Q: What surface of the target does this antibody Fv cover?

A: The target is XisI, a cyanobacterial DNA element excision controlling factor. The Fv covers a largely helical patch, plus neighbouring loop and strand residues, where hydrophobic side chains lie among charged ones.

Q: Here is the target sequence: MDKLTEYSAIIRRILAEYVQLCNHRPNQDIETFLIVDEPNGHYIWMNLGWQKGDRITGMTVYIRLQNGKICIEEDWTENGIANDLVGAGINKEDIVLAFHEPKMRQYTDFAAAS

And the starting Fv: VH: QVQLVQSGAEVKKPGASVKVSCKASGYTFTDYNMHWVRQAPGQGLEWMGFINPFFGYTKYHQNFKDRVTMTRDTSISTAYMELSRLRSDDTAVYYCARGTFSVSGLDLLAYWGQGTTVTVSS VL: DIVMSQSPSSLSASVGDRVTITCKSSQSVFNVVVNIYLLAWYQQKPGKSPKLLIYWAFIRASGVPDRFSGSGSGTDFTLTISSLQPEDFATYYCQQSYNLLTFGQGTKLEIK

Predicted complex (target, then binder):
Amino acid sequence: MDKLTEYSAIIRRILAEYVQLCNHRPNQDIETFLIVDEPNGHYIWMNLGWQKGDRITGMTVYIRLQNGKICIEEDWTENGIANDLVGAGINKEDIVLAFHEPKMRQYTDFAAAS
Amino acid sequence: QVQLVQSGAEVKKPGASVKVSCKASGYTFTDYNMHWVRQAPGQGLEWMGFINPFFGYTKYHQNFKDRVTMTRDTSISTAYMELSRLRSDDTAVYYCARGTFSVSGLDLLAYWGQGTTVTVSS
Amino acid sequence: DIVMSQSPSSLSASVGDRVTITCKSSQSVFNVVVNIYLLAWYQQKPGKSPKLLIYWAFIRASGVPDRFSGSGSGTDFTLTISSLQPEDFATYYCQQSYNLLTFGQGTKLEIK
């Protein structure tokens, strides 16, 4: 199995675990789900619902698998989804924090180019 | 049925190393983290670290990072913990325990090996 | 490390008693993104491996009797055994997984 197929499987598993955890709590008017466009390498942890009369729509995490790199486009997790991916065995040199401007990426332990 | 079967008891002298094995069955070995936890006689549980067996990524507790090495052999679904420069206070039962999630910060230790007694004496 | 402080260190009780064991974390173990407390309780009988009882502070693991329950808020957590049975003689540990993993020092429960 090639590296991209393995990376896709790990990304899906981690996000599905988070989605499962979010939906385990039965008291919410907010639904959480995983949106995947596998051919184009898009993975979105999405939330929809209502909170105190306000419409909630938004993503907690958005990951793109592009050019052999895992590009984190959106991340609202406390510990950083990139750290979770490394802890699951993904090489940190293959992860790009794409929500940082390219010039700022050199100050992290992660890849500077997407 | 998930099972974790550990290697047998070891007696070591100070300064030696010990390598404990943990053979997993009943699940896909590479899908879950393997944690190592020890318990000295009459004492509580002490987490040592984990290995993710897919790529071999490890994270060690700082108390052990200079002396512990966690490895695995995916062809035989076996995890290993090696502790070097043994001291008498390393005398303990060493457990492997399988995580429940790929994300270690969410992990639960639902499945445990039977434990391996390591005795370090002069 | 997050320090997990249990009390009491040991406890004797009779069959049928209600028993509570407390665990206090030195800092929050609550993950706001998934809205869960990353706190678990384990039971360990002499000569045996630990057994997961309660996870996410409140949820009984599969096969755990209804007499076991978890509660808590903030940094203070409680394991309750509502009607103590003879097989509940054991040592009980709390454990956090919010930052690395750390265990409480344990509470030994002896049945009279």
């Amino acid at each position: 199995m090639d590296k991209l197929t393995e990376y896709s499987a790990i990304i899906r598993r981690i996000l599905a675990e988070y989605v499962q955890l979010c939906n385990h709590r039965p008291n919410q008017d907010i639904e959480t789900f995983l949106i995947v466009d596998e051919p184009n390498g898009h993975y979105i942890w999405m939330n929809l619902g209502w909170q105190k009369g306000d419409r909630i729509t938004g993503m907690t995490v958005y990951i793109r698998l592009q050019n052999g790199k895992i590009c984190i486009e959106e991340d609202w997790t406390e510990n950083g989804i990139a750290n979770d991916l490394v802890g699951a065995g993904i090489n940190k040199e293959d992860i790009v924090l794409a929500f940082h401007e390219p010039k700022m990426r050199q100050y992290t332990d992660f890849a500077a180019a997407s | 049925q998930v099972q974790l079967v550990q290697s047998g008891a070891e007696v070591k002298k100070p300064g030696a190393s010990v390598k404990v094995s943990c053979k997993a069955s009943g699940y896909t070995f590479t899908d879950y983290n393997m944690h190592w936890v020890r318990q000295a006689p009459g004492q509580g549980l002490e987490w040592m670290g984990f290995i993710n067996p897919f790529f071999g990524y490890t994270k060690y507790h700082q108390n052990f990072k200079d002396r512990v090495t966690m490895t695995r052999d995916t062809s035989i679904s076996t995890a290993y913990m090696e502790l070097s420069r043994l001291r008498s206070d390393d005398t303990a039962v060493y457990y492997c325990a399988r995580g429940t999630f790929s994300v270690s910060g969410l992990d639960l230790l639902a499945y445990w090996g039977q434990g391996t007694t390591v005795t370090v004496s002069s | 490390d997050i320090v997990m402080s249990q009390s009491p260190s040991s406890l004797s009780a009779s069959v049928g008693d209600r028993v509570t064991i407390t665990c206090k974390s030195s800092q929050s173990v609550f993950n706001v993104v998934v809205n869960i407390y990353l706190l678990a309780w384990y039971q360990q009988k002499p000569g045996k491996s630990p057994k997961l009882l309660i996870y996410w502070a409140f949820i009984r693991a599969s096969g755990v009797p209804d007499r076991f329950s978890g509660s808590g808020s903030g940094t203070d957590f409680t394991l309750t055994i509502s009607s103590l049975q003879p097989e509940d003689f054991a040592t009980y540990y709390c454990q956090q997984s919010y930052n690395l993993l750390t265990f409480g020092q344990g509470t030994k429960l002896e049945i009279k």

How should I read the results?

A: All structures and outcomes come from a structure prediction model and are untested by experiment. Numbering is sequential along each chain, not by an antibody scheme. Binder residues are marked VH or VL; unmarked residues are the target's.

Q: What does VL I36Y do in CDR-L1?

A: It is predicted to bind far worse than the start, which remains the running best. VL Ile36 only grazes the target's Leu21, and with tyrosine the model cannot place the Fv reliably. So light a contact does not explain the drop.

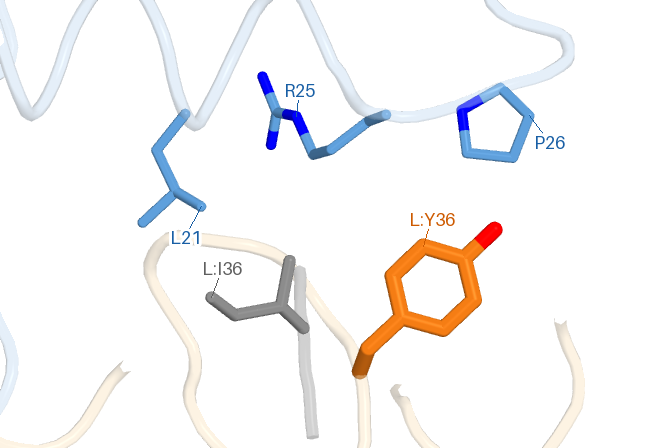
VL I36Y near target Leu21, Arg25 and Pro26, with the old side chain gray, the new one orange and target residues blue. The close-ups each come from a single predicted structure, whose polar contacts are dashed; some don't hold up in repeat predictions, and the text doesn't count them.

Q: And VH N52L, in CDR-H2?

A: Computed binding goes down sharply, so asparagine stays. VH Asn52 rests against Ala88 and hydrogen-bonds to its backbone, whereas the variant has no dependable pose. Leucine is similar in size but cannot make that bond, which may be the reason.

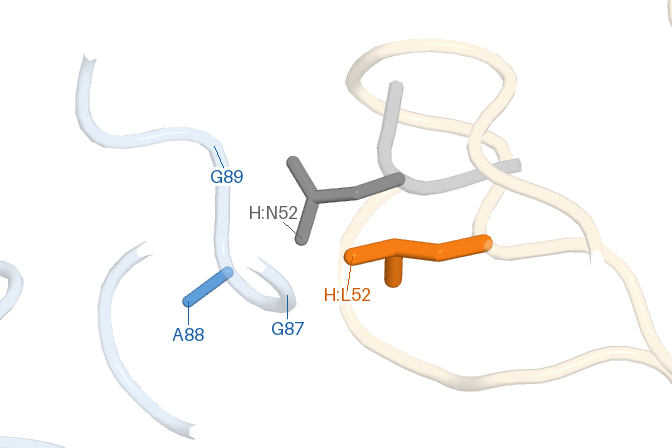
VH N52L beside target Gly87, Ala88 and Gly89.

Q: How does VL N31Y fare in CDR-L1?

A: It is expected to be a stronger binder and becomes the running best. VL Asn31 hardly reaches Glu78, but tyrosine lies against Tyr18, Glu78 and Asn79 and hydrogen-bonds to Tyr18. The longer, aromatic side chain plausibly helps by bridging the target's helix and loop. Elsewhere, VL Val34 gains contact with Trp45, and VH Phe54 loses Ile10.

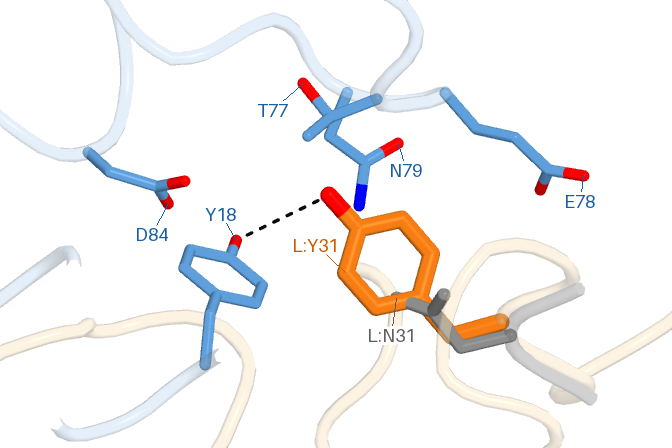
VL N31Y among target Tyr18, Glu78 and Asn79.

Q: What about VH S102I, in CDR-H3?

A: Computed binding goes up, and the mutation is carried forward with VL N31Y. Serine hydrogen-bonds to Arg13. Isoleucine gives up that bond, keeps the backbone one to Glu17, and nestles among Arg13, Ile14, Glu17 and Ala88. The wider nonpolar contact seems to outweigh the costs, which include the VH Asp31 salt bridge to Arg13 and the VH Phe55 contact with Tyr7.

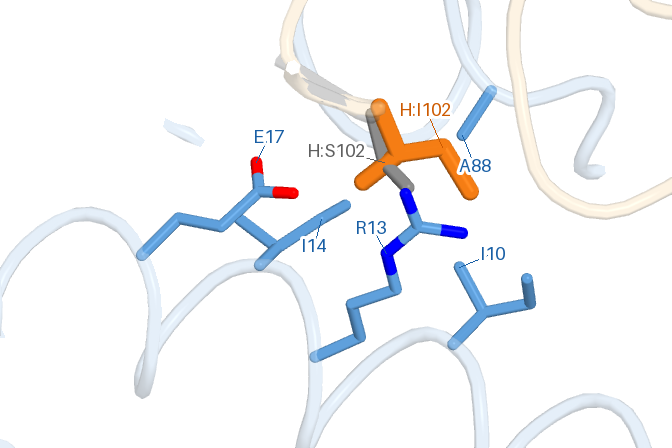
VH S102I with target Arg13, Ile14, Glu17 and Ala88.

Q: What happens with VH F50N, in CDR-H2?

A: The variant scores below the running best and is set aside. VH Phe50 only brushes Gly87, and asparagine makes no lasting target contact. VH Tyr57 also loses Gly87, and VL Val33 loses Thr60. Perhaps the ring matters by supporting neighbouring binder residues.

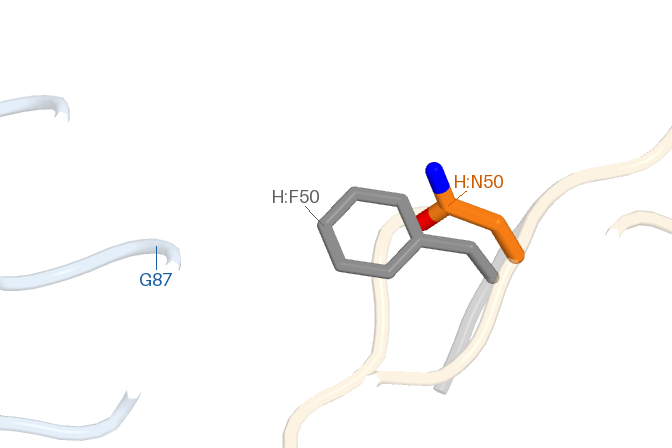
VH F50N near target Gly87.

Q: And VL N35Q, in CDR-L1?

A: Predicted binding is about the same, so the running best stands. In that design VL Asn35 just reaches Arg25; glutamine skims His24 instead, and VL Val33 loses Thr60. Trading one marginal contact for another apparently matters little.

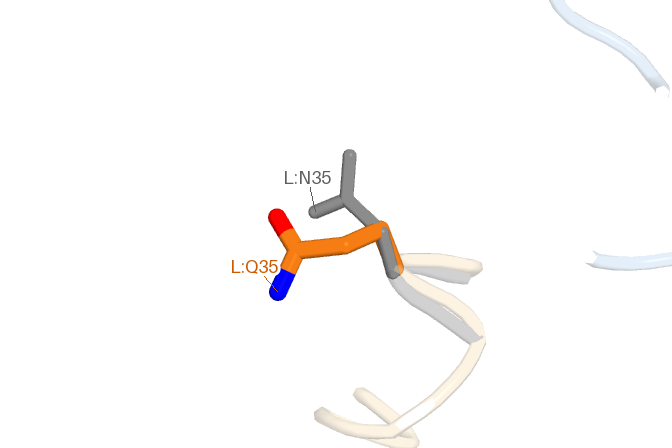
VL N35Q, with no target residue close enough to be drawn.

Q: How about its neighbour, VL V34F?

A: By the model, this variant is far less likely to bind, and valine stays. VL Val34 sits among Tyr18, Leu21, Cys22 and Trp45, but with phenylalanine no convincing complex emerges. This hydrophobic hollow probably has too little room for a ring.

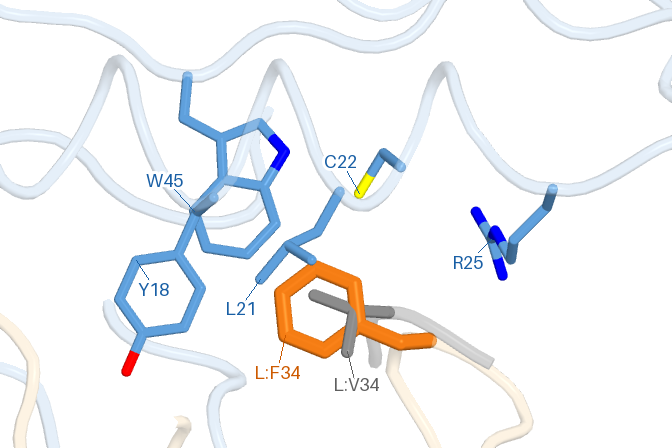
VL V34F amid target Tyr18, Leu21, Cys22 and Trp45.

Q: What does VL V33I do in the same loop?

A: It scores about level with the running best and is not kept. Both residues lie against Trp45, Thr60 and Thr77 and bond to Glu78 through their own backbone. The extra carbon finds no new partner.

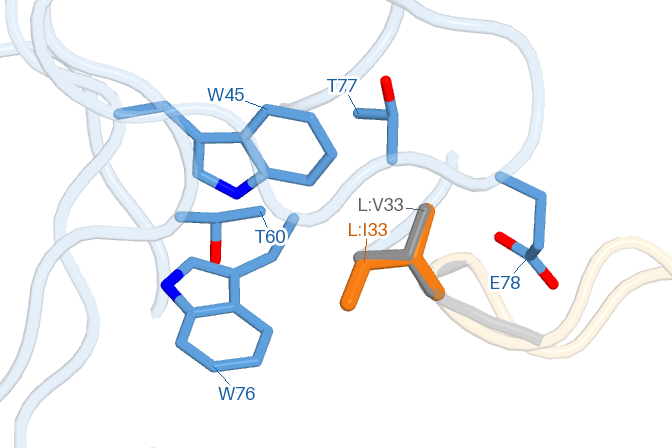
VL V33I with target Trp45, Thr60, Thr77 and Glu78.

Q: And VL Y98F, in CDR-L3?

A: Computed binding hardly moves, so tyrosine remains. In the running best, VL Tyr98 makes only glancing contact with Glu78 and Asn79, and phenylalanine just grazes Asn79. The hydroxyl appears dispensable in this setting.

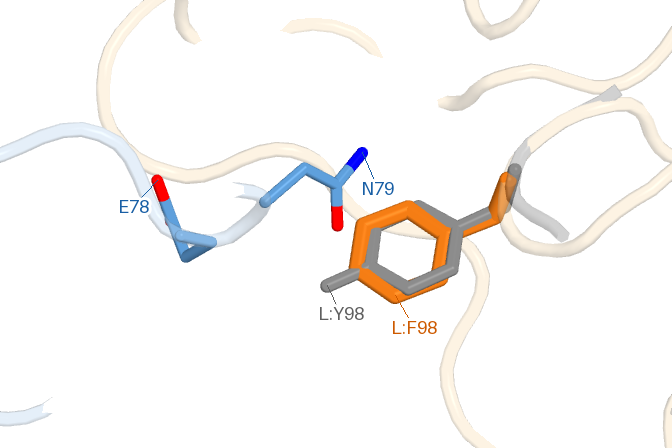
VL Y98F near target Glu78 and Asn79.

Q: What comes of VH V103S, in CDR-H3?

A: It is predicted to bind about as well, leaving the running best unchanged. Valine presses against Ile14, Tyr18 and Asp84. Serine loses that packing but adds a side-chain hydrogen bond to Glu17 alongside the existing backbone one, while the VL Tyr98 backbone gains a bond to Asn79. The polar gains may offset the lost packing.

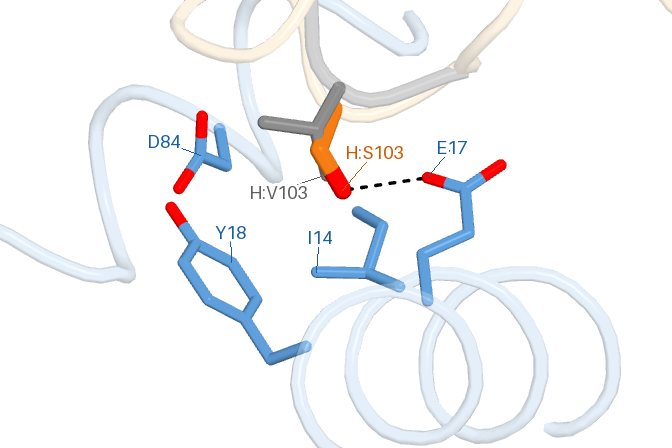
VH V103S among target Ile14, Glu17, Tyr18 and Asp84.

Q: Back in CDR-L1, what about VL I36W?

A: The variant is about as likely to bind, by the model, and isoleucine stays. VL Ile36 now rests on Leu21. Tryptophan contacts Leu21, His24, Arg25 and Pro26 and hydrogen-bonds to the Leu21 backbone, so more contact need not mean better predicted binding. Since this large ring is tolerated, bulk alone is unlikely to explain the tyrosine result, though that came in the starting design.

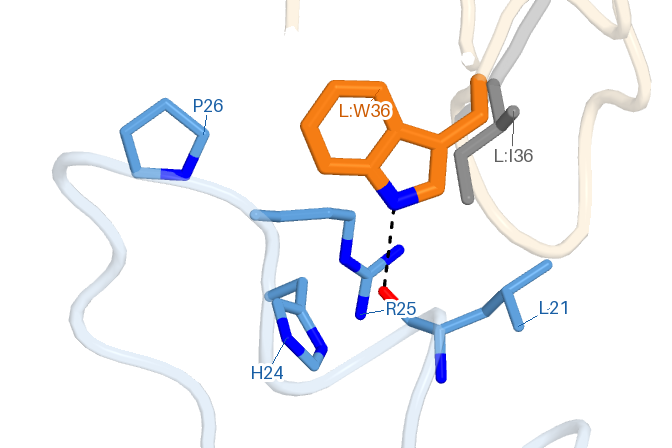
VL I36W beside target Leu21, His24, Arg25 and Pro26.

Q: How does VH F101S fare in CDR-H3?

A: Computed binding holds roughly steady, and the mutation is not adopted. Phenylalanine lies across Glu17 and Leu21, whereas serine hydrogen-bonds to Glu17. VH Ile102 shifts its packing from Glu17 to Ile10, VH Val103 loses its backbone bond to Glu17, and VL Val33 loses Thr60. The exchanges seem to cancel out.

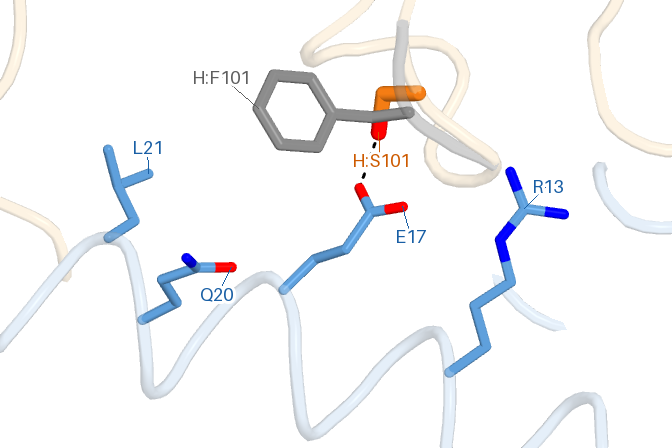
VH F101S with target Arg13, Glu17, Gln20 and Leu21.

Q: And VH F55T, in CDR-H2?

A: This variant is predicted to bind better and becomes the running best. Phenylalanine touches Ile10, Ala88 and Gly89. Threonine keeps Gly89 and hydrogen-bonds to the Ala88 backbone, while VH Phe54 regains Ile10. Those gains probably outweigh the packing that VH Ile102 loses with Glu17 and Ala88, and VL Val33 with Thr60.

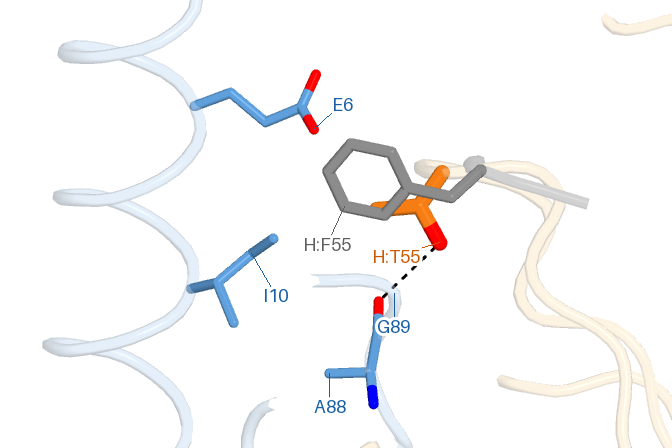
VH F55T near target Ile10, Ala88 and Gly89.

Q: What does VH T55S do at that same position?

A: It is expected to be a weaker binder, so threonine is retained. Serine still touches Gly89 but lacks the bond to Ala88, and VH Phe54 loses Ile10. VH Ile102 recovers its packing with Glu17 and Ala88, and VL Val34 with Trp45, apparently without compensating. Threonine's methyl group may hold its hydroxyl in position to bond.

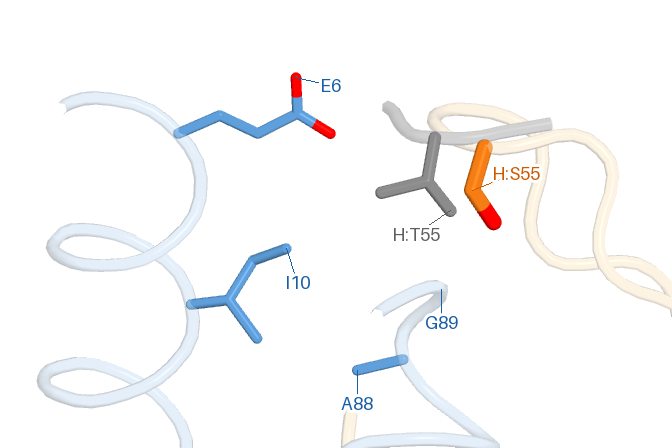
VH T55S near target Ile10, Ala88 and Gly89.

Q: Which design is best overall?

A: The one carrying VH F55T/S102I and VL N31Y. It is predicted to bind far better than the start, with a confidently modelled interface.

Its sequence is: VH: QVQLVQSGAEVKKPGASVKVSCKASGYTFTDYNMHWVRQAPGQGLEWMGFINPFTGYTKYHQNFKDRVTMTRDTSISTAYMELSRLRSDDTAVYYCARGTFIVSGLDLLAYWGQGTTVTVSS VL: DIVMSQSPSSLSASVGDRVTITCKSSQSVFYVVVNIYLLAWYQQKPGKSPKLLIYWAFIRASGVPDRFSGSGSGTDFTLTISSLQPEDFATYYCQQSYNLLTFGQGTKLEIK

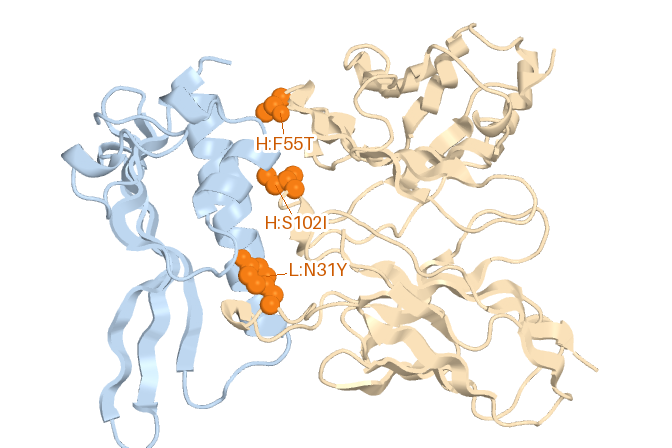
The whole final complex, with the target pale blue, the binder pale orange and side chains that differ from the start as orange spheres.

Q: So what does this target want from a binder?

A: The predictions favor fitted hydrophobic side chains along the target's helix: isoleucine at VH 102 against Arg13 and Ile14, and a compact valine at VL 34 against Tyr18, Leu21 and Cys22. They favor tyrosine at VL 31, linking Tyr18 to the Glu78 loop. At the Ala88 backbone they prefer small hydrogen-bond donors, VH Asn52 and VH Thr55, with VH Phe50 kept nearby. VH Phe54, VH Tyr57, VH Leu106, VL Val32 and VL Trp56 also line the interface, though no variant tests them.

Computed binding changes little with the substitutions tried at VH 101 and 103 and VL 33, 35 and 98, or with tryptophan at VL 36. The predictions argue against asparagine at VH 50 and serine or phenylalanine at VH 55, and most strongly against leucine at VH 52, phenylalanine at VL 34 and tyrosine at VL 36.